# Editing a minibinder against a phage protein

The target is a phage protein, or possibly one domain of it: MIEIDIKADLERLTGLSAYPVALPSSVLEGIVYQRISDPKMITGLAKTSLVQARFQITFQIPNDYSKALKLEKTVLSAWEGITHGYIGSYPVQAVQRGNFIQYKEEQTENRVIWRVTRDFIMTYPEDAE

The starting binder is: MEEEELKLLKELIDAENIEEAYEAIEKLFKYFGRPNLDNYSDKDFEKFFELMKESFEEELKKQ

Predicted starting complex, target first:
């Protein structure tokens, strides 16, 4: 499943730990990835079913908005525009940038949690492994 | 880590079959306020379950 390669590539590109769905509450700084949708693209050939999946990537960084933006830009630059390439070891036909959202959560007087979220639209064979 | 979160993560790690894994992950999605598991086939769900266990197991060991 592509999430294994998404995790590995996020960690390689940023040096942060990446988690599916959510960060454990004990982890203040990290990356979250989540598959939001994966509609099938039926081509009439039965060999491989392509999906056009939306993945939501959130960069959570305490007190450093600029760092959150830089990490998002790093991943965006590596993934946007991939055509007939790979995420880690997983073959992908295309990766396109999607929506961008950012917000802060004020937890304490001295801790603001910045969350920068980028959607990626990934086209890939569902059963590549 | 909050006691409810810790309990749910332990249920994830301790799940021994697909029914327990599904229940544990659905509880975690509810706890974290995330969408349902609608996008995972049964085959992909087993791989997703192992990914979830691997991702959170090391953090639990630090607790």

Nothing is measured in a lab: every structure and outcome here is a computed prediction.

## Round 1: Phe29Tyr

Relative to the starting design, Phe29Tyr makes a better predicted binder. In the binder's second helix, both the old and new rings rest against target Val21. Nearby, binder Pro35 gains a backbone hydrogen bond to target Gln34 and binder Leu37 meets target Arg35, while binder Asn39 loses its bond to the target's Ile36 backbone. The added hydroxyl has no evident partner, so the benefit may be indirect. This variant becomes the working design.

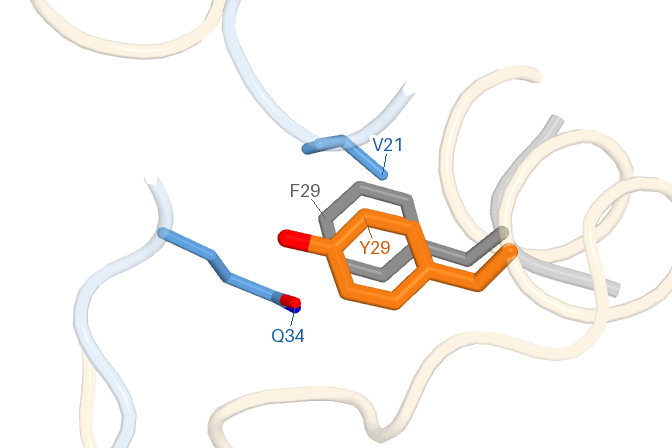
Phe29Tyr beside target Val21 and Gln34, with the old side chain gray, the new one orange and target residues blue. Each close-up shows one of several predicted models, with close polar atoms joined by dashes; the text counts only contacts that most of the models share.

## Round 2: Lys47Met

With Lys47Met, modelled binding drops. The lysine, in the binder's third helix, lies against target Met1 and forms a salt bridge with target Glu129. Methionine preserves the nonpolar contact but has no charge to offer the glutamate, which probably accounts for the loss. The edit is discarded.

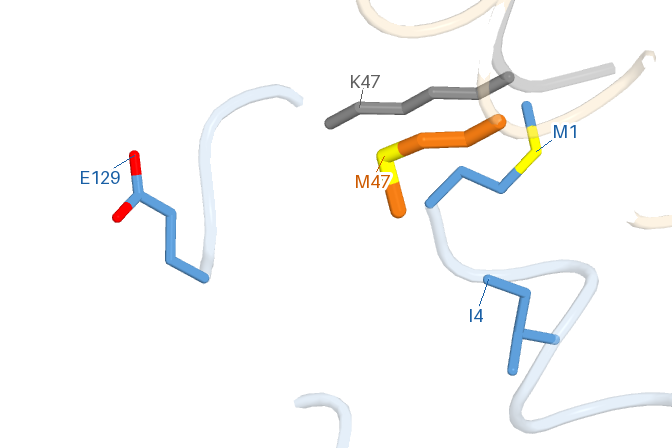
Lys47Met with target Met1, Ile4 and Glu129.

## Round 3: Met1Leu/Pro35Asp/Tyr40Glu

Set against the working design, Met1Leu/Pro35Asp/Tyr40Glu is far inferior in predicted binding. Beforehand, binder Met1 grazes target Pro24, Ser25 and Ser26. In the binder's loop, Pro35 bonds through its backbone to target Gln34, and Tyr40 brushes target Met1, Glu3 and Arg35. The variant cannot be placed reliably on the target. A new acid near target Glu3 or a more flexible loop could be responsible, but the effects cannot be separated. None of the edits is kept.

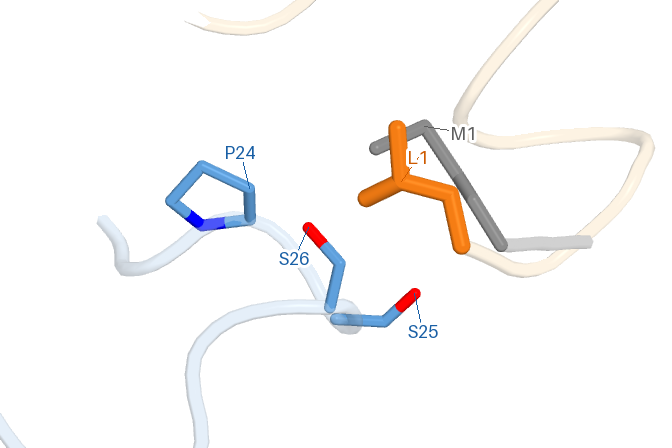
Met1Leu near target Pro24, Ser25 and Ser26, with the variant laid onto the earlier design's pose.

## Round 4: Arg34Met

Compared with the working design, Arg34Met makes a poorer predicted binder. This loop arginine touches target Val21 and hydrogen-bonds to its backbone, as well as to target Gln34 and Gln56. Methionine retains only the nonpolar contact, and the loop changes of round 1 reverse. The guanidinium group's hydrogen bonds seem to help position the loop, and arginine stays.

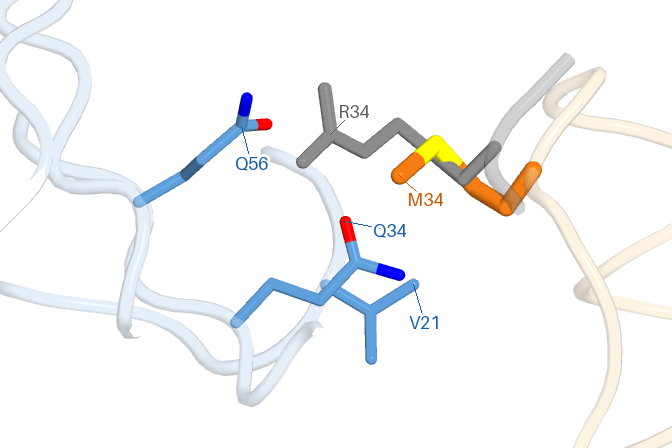
Arg34Met with target Val21, Gln34 and Gln56.

## Round 5: Phe48Ser

With Phe48Ser, computed binding falls steeply. The phenylalanine projects from the binder's third helix onto target Met1, whereas the serine variant has no dependable docking arrangement. A small polar side chain probably cannot replace the broad surface that an aromatic ring offers methionine. The working design is unchanged.

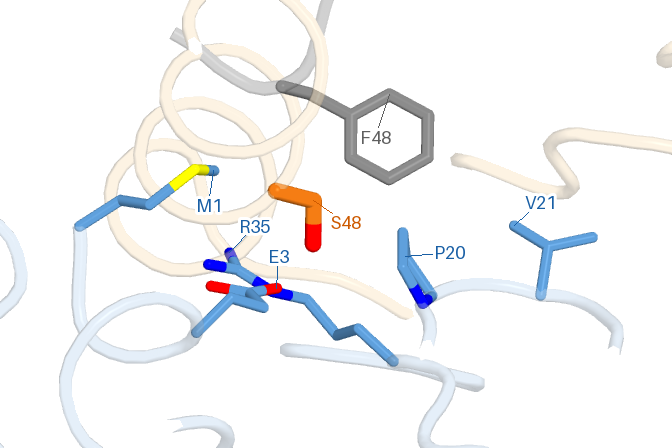
Phe48Ser superimposed on the earlier pose, among target Met1, Glu3, Pro20, Val21 and Arg35.

## Round 6: Phe32Tyr/Met52Val/Ser55Val

Against the working design, Phe32Tyr/Met52Val/Ser55Val proves far superior in predicted binding. In the binder's second helix, Tyr32 keeps the old contact with target Ala22 and adds target Pro24. In the third helix, binder Val52 covers target Pro20 and Val21, as methionine did. Binder Val55 reaches target Lys7, Tyr19 and Pro20, where serine met only the proline.

Elsewhere, binder Tyr29 gains a hydrogen bond to target Gln34, binder Asn39 pairs backbones with target Arg35, and binder Arg34 shifts its nonpolar contact from target Val21 to Ala22. The contacts gained in round 1 disappear. Fuller coverage of the target's largely nonpolar loop plausibly explains the improvement, though no single edit can be credited. All three enter the working design.

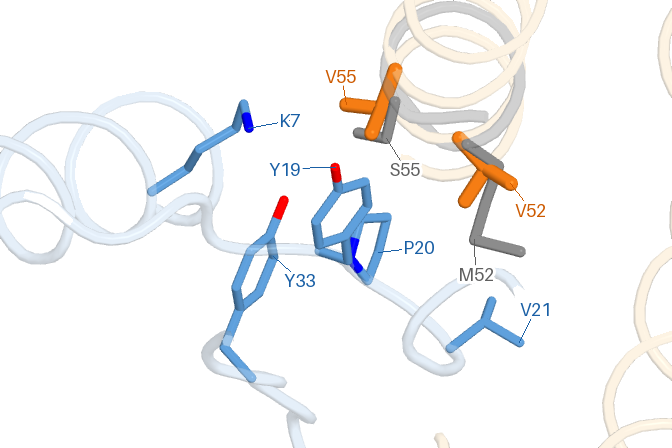
Ser55Val and Met52Val with target Lys7, Tyr19, Pro20, Val21 and Tyr33.

## Round 7: Arg34Ala

Relative to the working design, Arg34Ala makes a much poorer predicted binder. The loop arginine now leans on target Ala22 and hydrogen-bonds to target Gln34 and the Val21 backbone. Alanine lacks both the reach and the side-chain donors, which is probably why the variant finds no convincing position on the target. It is set aside.

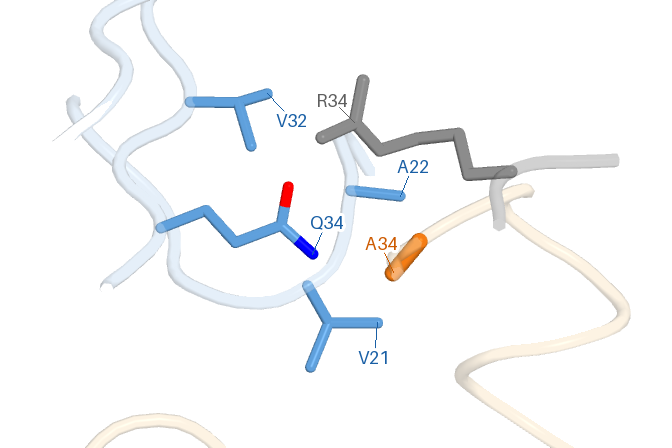
Arg34Ala overlaid on the earlier pose, near target Val21, Ala22, Val32 and Gln34.

## Round 8: Tyr32Val/Lys47Tyr/Val52Leu

With Tyr32Val/Lys47Tyr/Val52Leu, modelled binding drops sharply. These helix edits remove the ring lying over target Ala22 and Pro24, take away the charge paired with target Glu129, and enlarge the side chain facing target Pro20 and Val21. Any of them might contribute, and the resulting complex is too uncertain to show new contacts. None is carried forward.

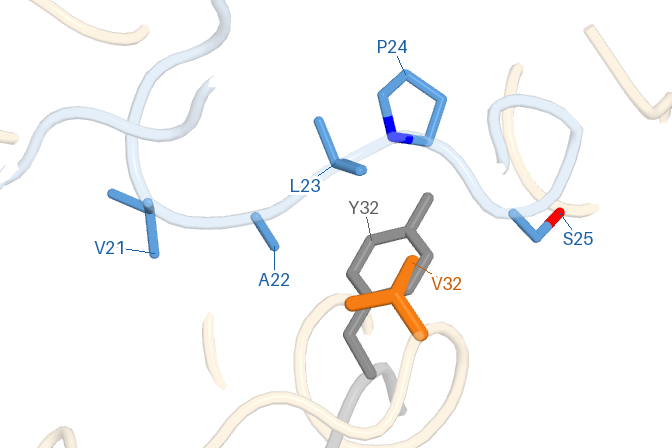
Tyr32Val beside the target stretch from Val21 to Ser25.

## Round 9: Leu28Ile

Set beside the working design, Leu28Ile is far inferior in computed binding. Either isomer, in the binder's second helix, only skims target Val21. Binder Asn39 loses its backbone bond with target Arg35 and its contact with target Ser37, while binder Glu59 gains contact with target Val27. The direct contacts do not explain so large a loss; branching nearer the backbone may disturb the binder's own packing. Leucine stays.

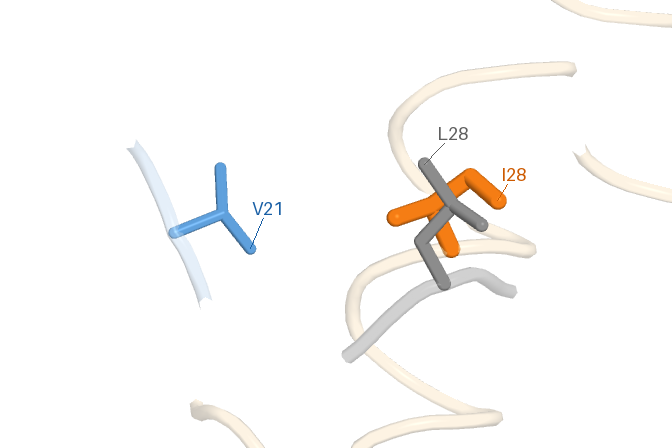
Leu28Ile next to target Val21.

## Round 10: Leu51Trp

Compared with the working design, Leu51Trp yields a far weaker predicted binder. The leucine, in the binder's third helix, fits against target Glu3 and Tyr33. With tryptophan the binder's placement becomes unreliable, suggesting that the bulky indole does not fit this space. The edit is dropped.

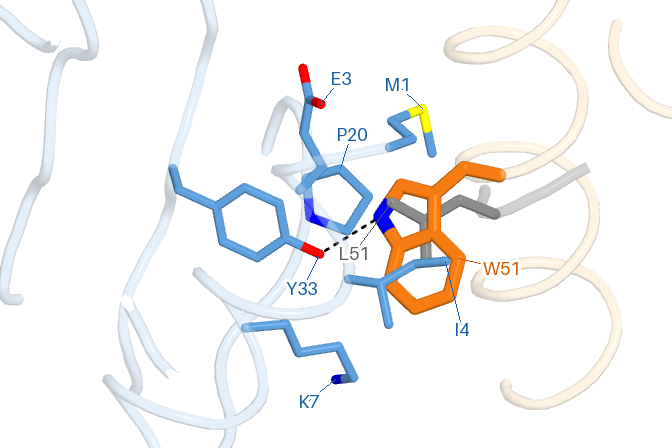
Leu51Trp among target Met1, Glu3, Ile4, Lys7, Pro20 and Tyr33.

## Round 11: Arg34Lys/Leu37Pro/Asn39Asp

With Arg34Lys/Leu37Pro/Asn39Asp, predicted binding falls a long way. In the unedited binder loop, Arg34 bonds to target Val21 and Gln34, Leu37 touches target Ile36, and Asn39 pairs backbones with target Arg35. No trustworthy arrangement emerges for the variant. Lysine keeps the charge but not arginine's bonding geometry, proline constrains the backbone, and aspartate adds negative charge; each could hurt. The working design keeps its loop.

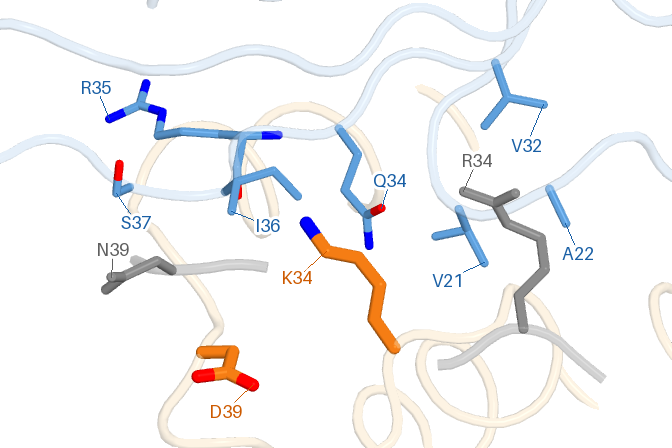
Asn39Asp and Arg34Lys laid onto the earlier pose, with target residues including Val21, Gln34, Arg35 and Ser37.

## Round 12: Asp38Tyr/Val52Met/Glu59Trp

Against the working design, Asp38Tyr/Val52Met/Glu59Trp is greatly inferior in modelled binding. The binder's loop Asp38 had hydrogen-bonded to target Gln34. In its third helix, Val52 had covered target Pro20 and Val21, while Glu59 had bonded to target Tyr19 and touched target Pro24. The variant's position is unresolved. Since earlier designs accommodate methionine at 52, the two new aromatics are likelier causes, though neither is tested alone. All three edits are discarded.

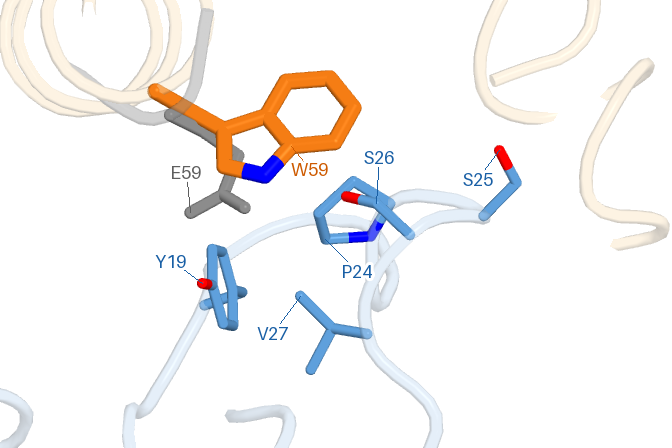
Glu59Trp superimposed on the earlier pose, near target Tyr19 and Pro24 through Val27.

## Round 13: Arg34Leu

Relative to the working design, Arg34Leu makes a far poorer predicted binder. Leucine touches target Val21 but cannot reproduce arginine's hydrogen bonds to that residue's backbone or to target Gln34. The bonds from binder Tyr29 to target Gln34 and from binder Asn39 to target Arg35 also vanish. As with methionine, nonpolar contact appears insufficient at this loop position, and arginine is retained.

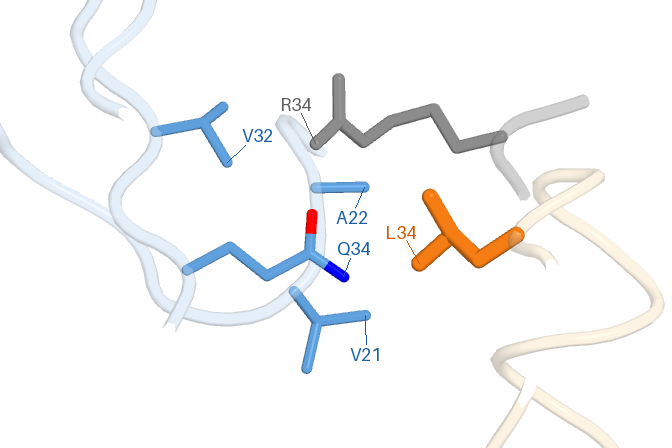
Arg34Leu with target Val21, Ala22, Val32 and Gln34.

## Round 14: Asp38Asn/Lys47Ile/Val52Ala

With Asp38Asn/Lys47Ile/Val52Ala, computed binding declines. Binder Asn38 loses the aspartate's bond to target Gln34 and finds no lasting partner. Binder Ile47 still meets target Met1 but forfeits the salt bridge to target Glu129. Binder Ala52 merely brushes target Pro20, where valine also covered Val21. These losses may together outweigh new contacts elsewhere, such as binder Phe56 against target Val21. The variant is not kept.

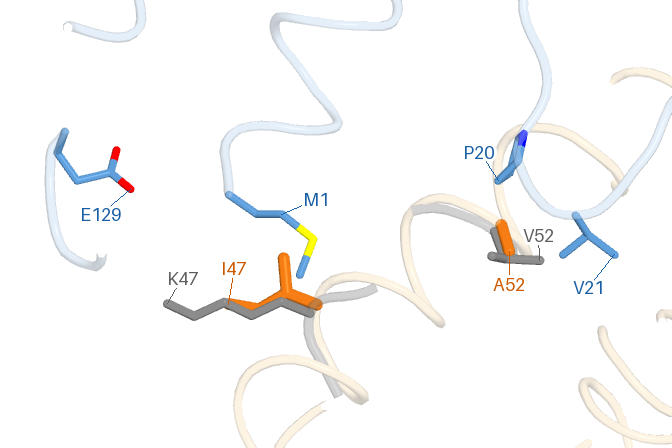
Lys47Ile and Val52Ala with target Met1, Pro20, Val21 and Glu129.

## Round 15: Tyr29Lys/Tyr32Val/Val55Met

Set against the working design, Tyr29Lys/Tyr32Val/Val55Met is far inferior in predicted binding. The binder's second helix loses two rings that covered target Val21, Ala22 and Pro24, and its third helix presents a longer side chain where valine met target Lys7, Tyr19 and Pro20. The fit around this target loop probably suffers, but the modelled complex is too doubtful to show how. The working design stands.

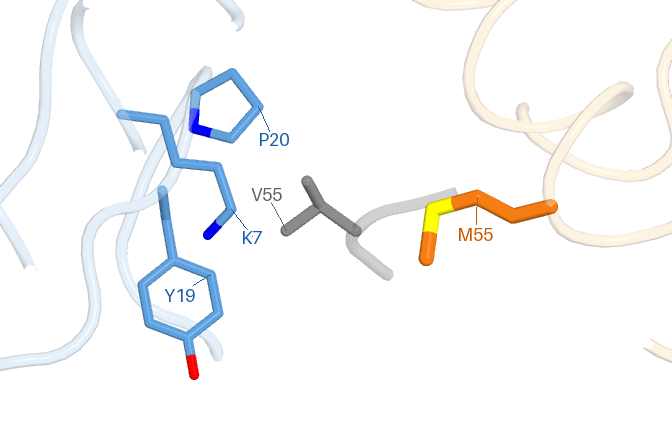
Val55Met overlaid on the earlier pose, beside target Lys7, Tyr19 and Pro20.

## Round 16: Asp44Gln

Compared with the working design, Asp44Gln makes a much better predicted binder. The aspartate, in the binder's third helix, forms a salt bridge with target Arg35 but also sits near the target's acidic Asp38 and Glu126. Neutral glutamine gives up the bridge and hydrogen-bonds to target Asp38. Replacing repulsion with a hydrogen bond probably outweighs the lost ion pair. Among other shifts, binder Leu28 settles against target Val21, and the backbone of binder Pro35 replaces binder Tyr29 as a partner of target Gln34. The edit is kept.

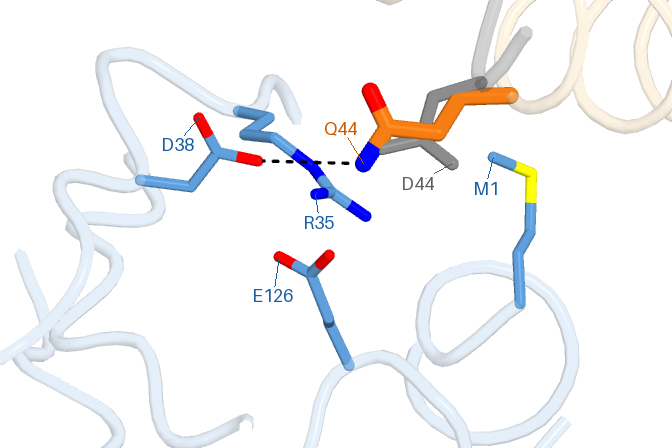
Asp44Gln with target Met1, Arg35, Asp38 and Glu126.

## The final design: Phe29Tyr/Phe32Tyr/Asp44Gln/Met52Val/Ser55Val

The best design overall combines the edits of rounds 1, 6 and 16. It is predicted to bind far better than the starting design, through a confidently modelled interface.

Its sequence is: MEEEELKLLKELIDAENIEEAYEAIEKLYKYYGRPNLDNYSDKQFEKFFELVKEVFEEELKKQ

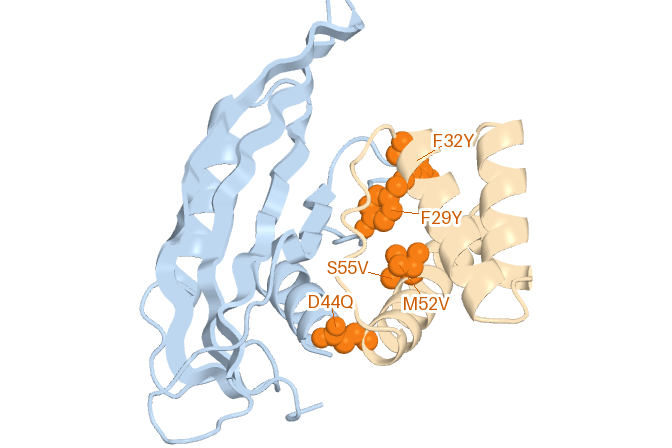
The whole final complex, with the target pale blue, the binder pale orange and side chains that differ from the start as orange spheres.

## What this target wants from a binder

The predictions favor close, largely nonpolar coverage of the target loop from Tyr19 to Pro24. The binder supplies this with tyrosines at 29 and 32, valines at 52 and 55, and Leu28 and Phe56, although the gains at 32, 52 and 55 are seen only together. Alongside, binder Phe48 covers target Met1, and binder Leu51 fits against target Glu3 and Tyr33. Size and shape appear to matter: serine at 48, tryptophan at 51 and even isoleucine at 28 each carry a large predicted cost.

Among the binder's polar positions, the predictions favor arginine at 34, bonding to target Gln34 and the Val21 backbone, in a loop whose other hydrogen bonds run along the target strand from Gln34 to Ile36. They prefer lysine at 47, perhaps for its charge near target Glu129, although that salt bridge is not evident in the final model. At 44 they favor a neutral amide. They argue against nonpolar replacements at binder positions 34 and 47, and against an acid facing target Asp38 and Glu126, even one that makes a salt bridge.